# Fitting a two-helix minibinder to a TerB family protein

How does a small protein grip a surface where greasy side chains lie among hydroxyls, amides and acids? Covering the hydrophobic parts is favorable, but each polar group buried along the way gives up water and needs a new partner. That is the problem at this mostly helical site on a TerB family tellurite resistance protein.

Target sequence: MLSMFKRKKREAQAAVAVMTNRDLMQAVVFGAFYVAAADGDLSAAEMAKLEKLISNTPELKGFGPELGNTMDLAEKAFTEGGARILRQRAEKELADLAHSPSDAITVINIMLTIADEDGIGAEEMVILEKSAKIMGLNLKDYL

Starting binder, 65 residues: MSRARRKRKIERQLAITSLFFKRLREPAERFAKSGGSEADYERFMREKRRLEADFRRQLRRVAAQ

Here is the predicted structure of the unmutated complex.
């Protein structure tokens, strides 16, 4: 019992200090690209704007090159596999946050900010509702 | 709800979220640099829970608008 408690405590330490932030960073990047490509299209200009927004996100300031690498993976997922592959990857990363309410709320607020830049459209609303549900949130609480 | 009011609500939610992470960063770093004792962990978890409660309270206040 004591060794199991000690091991669980060390796993929580890693999650709080490192792993939670990496899971969050991946969900933010793929969630952001997912909602930005809601109509099935994401131009080079829109990608550049999105990458700048993500890079300036205070929640992600500590990652250095890993953030850029993750954005490159999201861009590659879209350019090689389109919105379908981007959606599949984003939903996986969002699901990894279902047991972390603070992280899930963080991601939905960032996705809402991106979606509402020019007003939330119908395709974006579908994505936001599904993303919230995947993470165990009720989207109406944030609209 | 008007478009302008929804936009302000969303902006407020993001600001509250950013503040939560800003405030959590220092306690997390202190714990990561500590010896990792049970006392260190309990201290960190107490602060984390306090910050999470503040975070959720601020978001509830925005949701009530």

The structures and binding effects here are all computed, and none is an experimental observation. Each trial mutates the running best and is compared with it. Target residues are always identified as such; the rest belong to the binder.

## Contacts along the two helices

Trial 1. What do A32M and E52R do? A32 has no steady partner, while E52, on helix 2, hydrogen-bonds to target S102.

Prediction: Affinity is much lower, and no reliable binding pose emerges. The charge reversal is the likelier cause, though it is not tested alone.

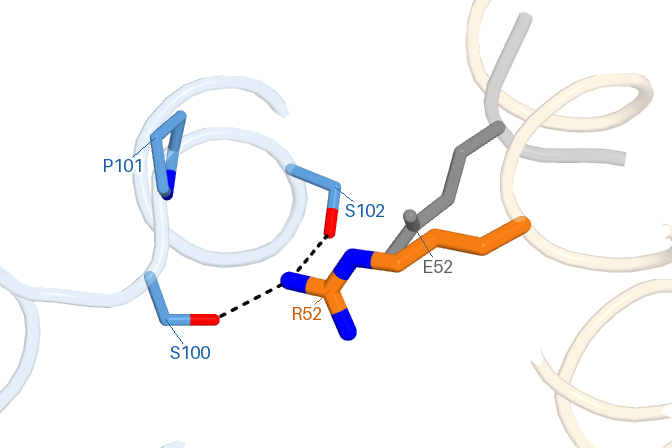
E52R near target S100, P101 and S102, with the old side chain gray, the new one orange and target residues blue. Dashes in these pictures mark polar contacts in a single prediction; the discussion ignores those that don't recur across predictions.

Trial 2. How do K9Y, S18W and F20T fare on helix 1? K9 hydrogen-bonds to the backbone of target L143, S18 hydrogen-bonds to target E59, and F20 rests on target S102.

Prediction: A far weaker binder is expected, with no dependable placement. Swapping two hydrogen-bonding side chains for bulky rings may be responsible.

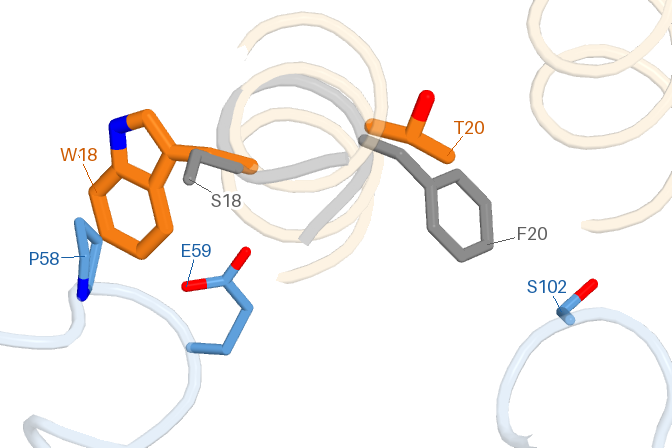
S18W and F20T, overlaid on the earlier pose, with target P58, E59 and S102.

Trial 3. What if Q13N shortens an amide side chain on helix 1? Q13 lies against target Y142 and hydrogen-bonds to its backbone.

Prediction: Affinity is much higher, making this the running best. N13 keeps the hydrogen bond without the packing. R6 now meets target L143, while R3 loses its bond to target D118. The shorter side chain may sacrifice less freedom to make the same bond.

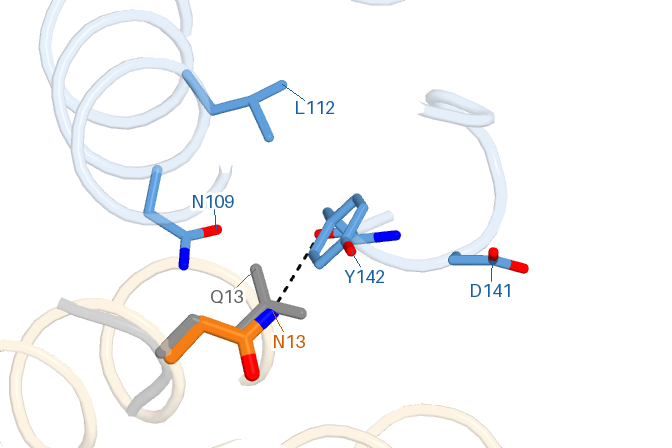
Q13N among target N109, L112, D141 and Y142.

Trial 4. What follows from R6F and F21P? R6 leans on target L143, and F21 nestles against target L24, E59 and T106.

Prediction: Binding is expected to be far weaker, and the pose is uncertain. Proline removes a broad aromatic surface and probably distorts helix 1, although R6F may contribute.

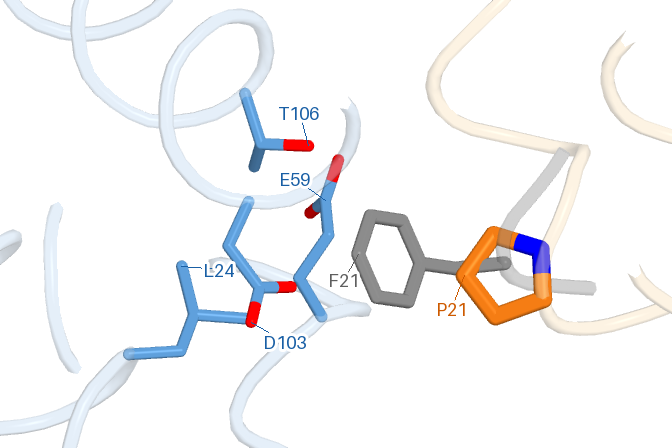
F21P, overlaid on the earlier pose, with target L24, E59, D103 and T106.

Trial 5. How about F31H with L59M? F31 grazes target A12, and L59, on helix 2, contacts target I105.

Prediction: The pair gives higher predicted affinity and is carried forward. M59 reaches both target I105 and Y142, while H31 just brushes target A15. R56 takes over from E52 in hydrogen-bonding to target S102, and A63 meets target D141. Methionine's flexible reach could explain the gain, but neither mutation is isolated.

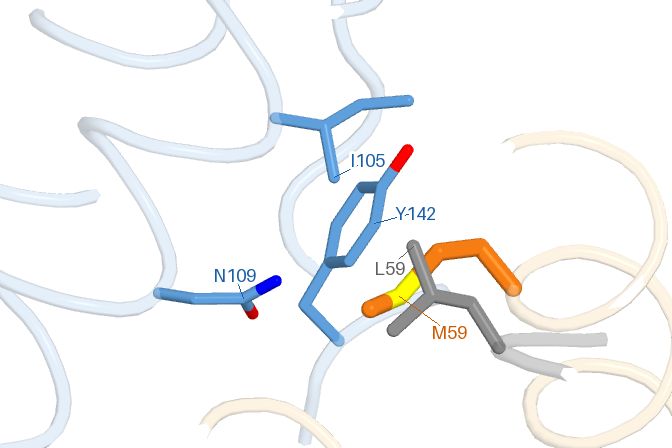
L59M beside target I105, N109 and Y142.

## Around target S102 and the helix it begins

Trial 6. What happens with R6M, I10L and E52L? R6 touches target L143, I10 fits against target L112, T113 and D116, and E52 still rests on target S102.

Prediction: Affinity drops sharply, and no convincing complex forms. Even I10L changes side-chain shape, but any of the three could be responsible.

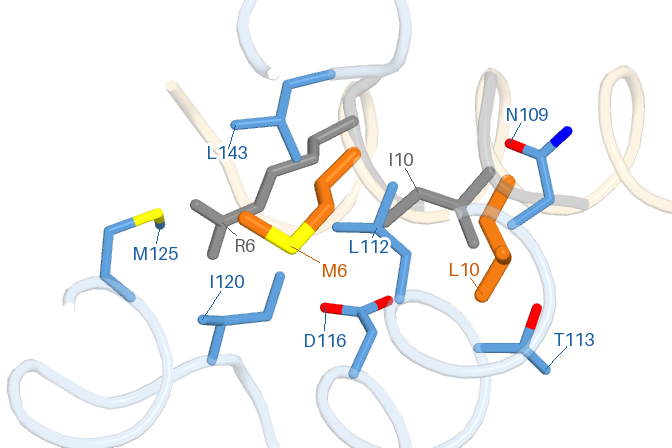
I10L and R6M, overlaid on the earlier pose, near target L112, T113, D116 and L143.

Trial 7. Where do M1F, E52L and F55L lead? M1 skims target L143, E52 contacts target S102, and F55 covers target S102 and I105.

Prediction: This is expected to be a weaker binder, in a different pose. F1 and L55 have no steady partners, and L52 only grazes target T113. Helix 2 may have lost its footing around target S102.

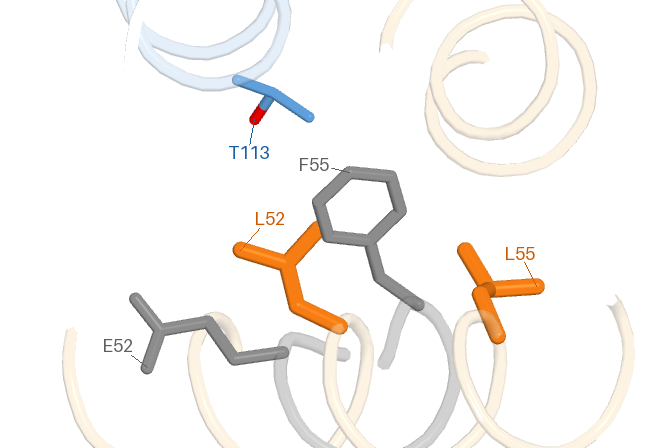
F55L and E52L near target T113, with the old binder overlaid on the new pose.

Trial 8. What does removing a methyl group through T17S do? T17, midway along helix 1, presses on target E59 and T106 and hydrogen-bonds to target N109.

Prediction: Affinity is far lower. S17 touches and hydrogen-bonds to target T106, and N13 switches its bond from target Y142 to target N109. R6 loses target L143, and L14 loses target T113, though R3 gains contacts. The methyl probably helps seat the helix.

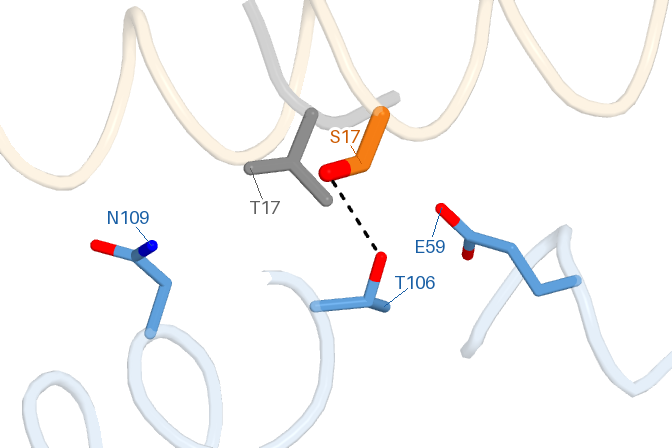
T17S with target E59, T106 and N109.

Trial 9. How does the binder respond to I10Q and A63P? I10 sits against target L112, T113 and D116, and A63 against target D141.

Prediction: Much weaker binding is expected. Of those partners, Q10 keeps only target D116, now with a hydrogen bond, and P63 has none. R6 gains a salt bridge to target D116, but N13 and T17 lose their hydrogen bonds. New polar contacts apparently cannot replace the hydrophobic fit, and proline may also fray helix 2.

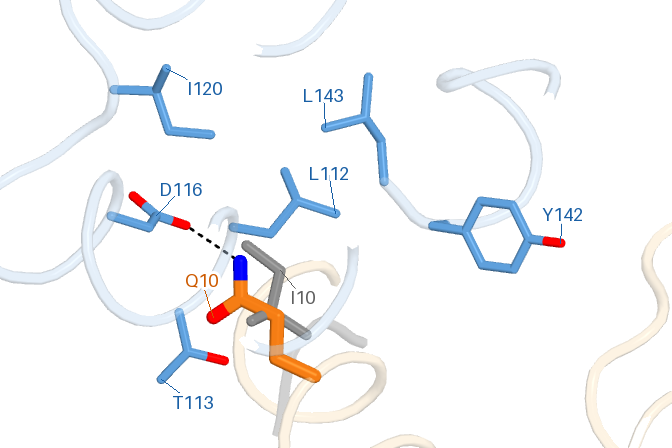
I10Q among target L112, T113, D116 and L143.

## The rim and its neighbors

Trial 10. What comes of A63E alone? A63, near the end of helix 2, touches target D141.

Prediction: Affinity is lower. E63 holds no steady contact, although binder L24 and Y41 pick up target V18 and E11, respectively. Repulsion from the acidic target D141 is a plausible reason.

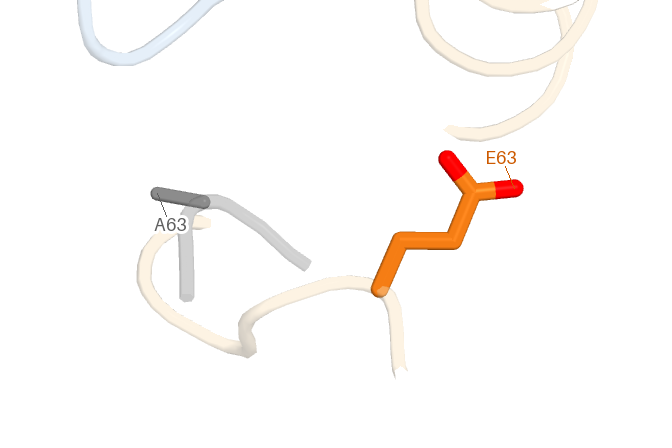
A63E, with the old binder overlaid on the new pose and no target residue near enough to draw.

Trial 11. What about M1L, I10R and E52S? M1 lightly touches target L143, I10 contacts target L112, T113 and D116, and E52 lies against target S102.

Prediction: The variant is expected to bind far more weakly and has no trustworthy pose. Arginine may be too long and polar for the site I10 fills, though E52S could matter too.

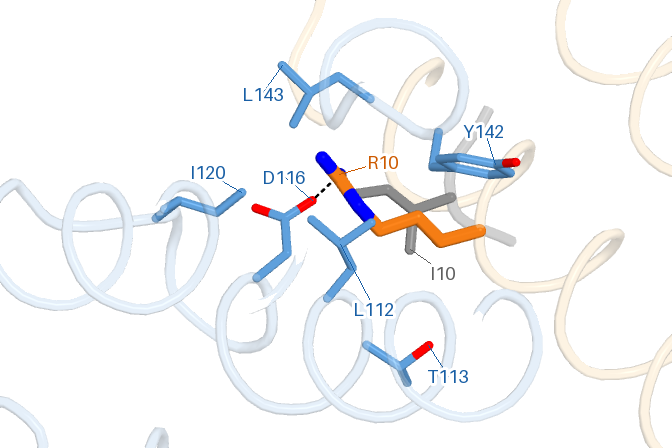
I10R near target L112, T113, D116 and I120.

Trial 12. What does E52L do by itself? It puts a hydrophobic side chain where glutamate meets target S102.

Prediction: Affinity falls steeply, with no well-defined pose. This mutation could therefore account for trial 6, although its setback in trial 7 is milder. The modest contact E52 makes does not explain so large an effect.

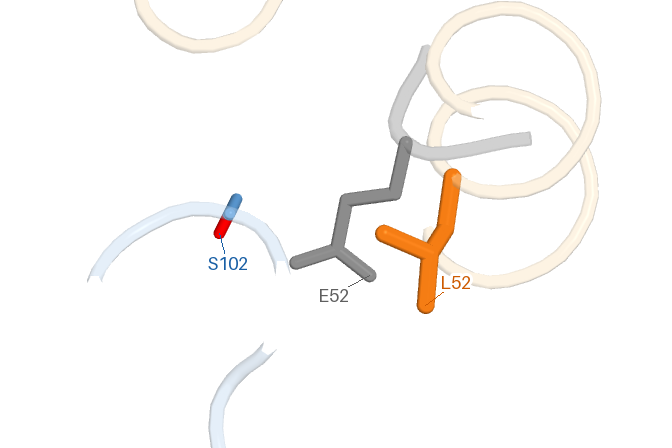
E52L beside target S102.

Trial 13. How do R6H and Y41E play out? R6 lies along target L143, while Y41, on helix 2, has no steady partner.

Prediction: A much weaker binder is expected, and its position is unresolved. Histidine may lack arginine's reach, or E41 may disturb the binder itself.

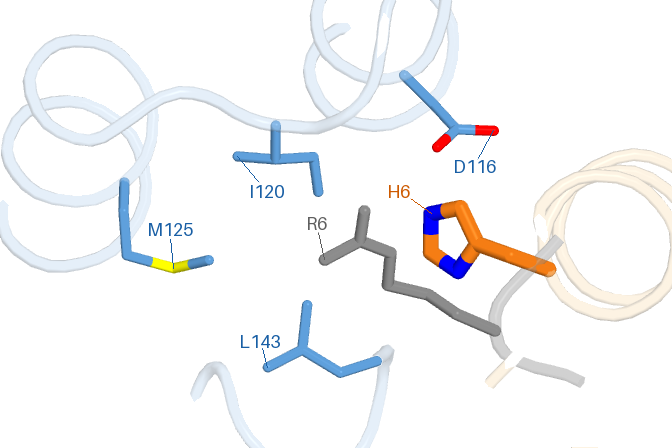
R6H with target D116, I120, M125 and L143.

## The middle of helix 1

Trial 14. What results from A4E, N13R and H31F? A4 has no steady contact, N13 hydrogen-bonds to the backbone of target Y142, and H31 brushes target A15.

Prediction: Affinity is much lower, without a credible pose. Given the earlier preference for asparagine over glutamine, the long arginine is the leading suspect.

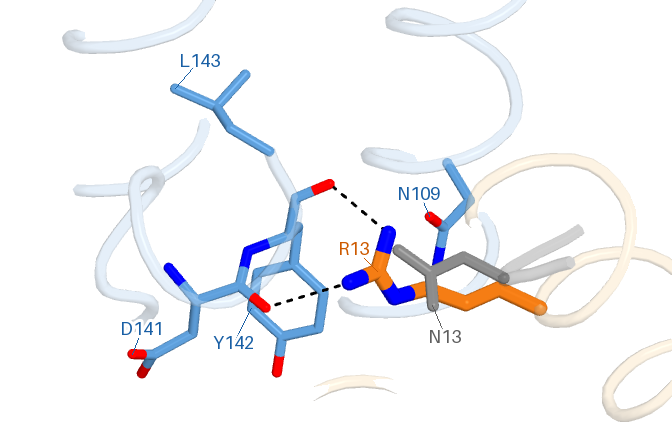
N13R among target N109, D141, Y142 and L143.

Trial 15. What if T17S comes with Q65E? T17 contacts target E59, T106 and N109, while the terminal Q65 has no regular partner.

Prediction: Expected binding is far weaker. S17 keeps target T106 and the hydrogen bond to target N109, E65 stays unengaged, and R56 loses its bond to target S102. In both serine variants, position 17 stops touching target E59, which suggests that threonine's packing matters beyond its hydroxyl.

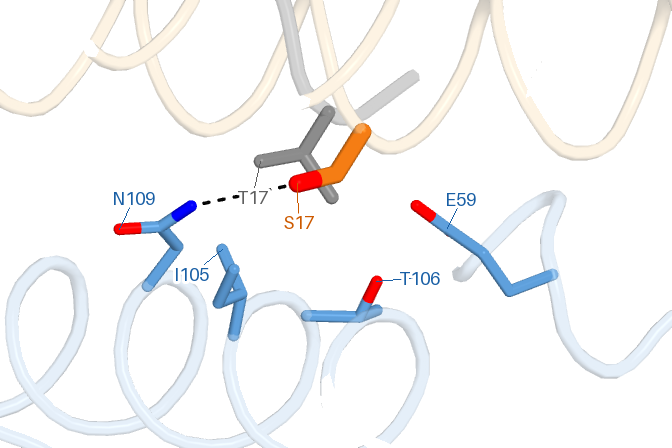
T17S with target E59, I105, T106 and N109.

Trial 16. What do L14H, Y41L and A63I do together? L14 rests on target I110 and T113, Y41 has no steady contact, and A63 touches target D141.

Prediction: A stronger binder is expected, and all three mutations are kept. The pose shifts, with H14 hydrogen-bonding to target E59 and T113 while still lying against the latter. I63 spans target D141 and Y142, I10 adds target L143, and L41 stays unengaged. Both the new bonds and the wider packing may help, but their shares are unknown.

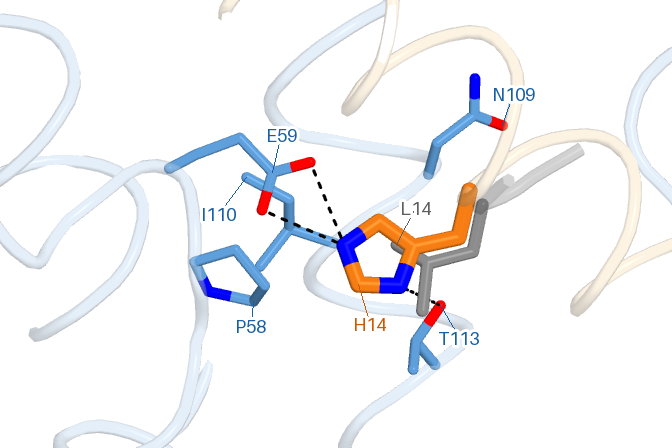
L14H among target P58, E59, N109, I110 and T113.

## What this target wants from a binder

The best design overall comes from trial 16 and carries Q13N, L14H, F31H, Y41L, L59M and A63I. Its interface is modelled with confidence, and its predicted affinity is far higher than the starting binder's.

Final sequence: MSRARRKRKIERNHAITSLFFKRLREPAERHAKSGGSEADLERFMREKRRLEADFRRQMRRVIAQ

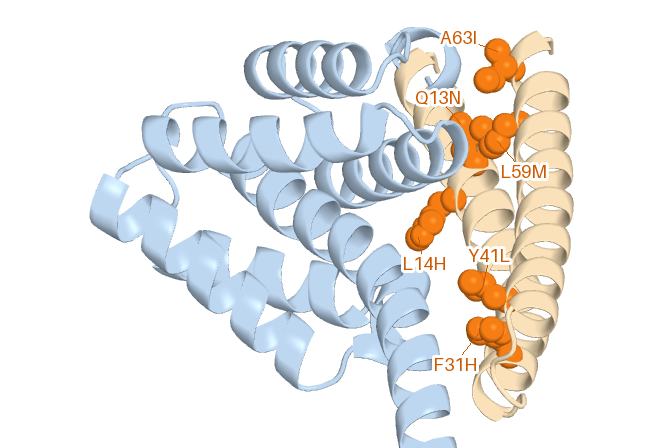
The final complex, with the target pale blue, the binder pale orange and side chains that differ from the start as orange spheres.

On helix 1, the predictions favor close packing interleaved with compact polar groups. Hydrophobic I10 covers target L112 and T113, and aromatic F21 covers target L24 and T106. Between them, the clearest preferences are a short amide at 13, for the backbone of target Y142, and threonine at 17, beside target T106 and N109. H14 and S18 supply hydrogen bonds to target E59, while the long R6 and K9 hold target L143.

On helix 2, they favor keeping E52, F55 and R56 around target S102, with hydrophobic M59 and I63 reaching target Y142. Apart from E52, those choices rest on contacts or combined mutations.

The predictions argue against serine at 17, leucine at 52 and glutamate at 63. More tentatively, they also discourage polar residues at 10, bulky ones at 13 or 18, and proline within either helix.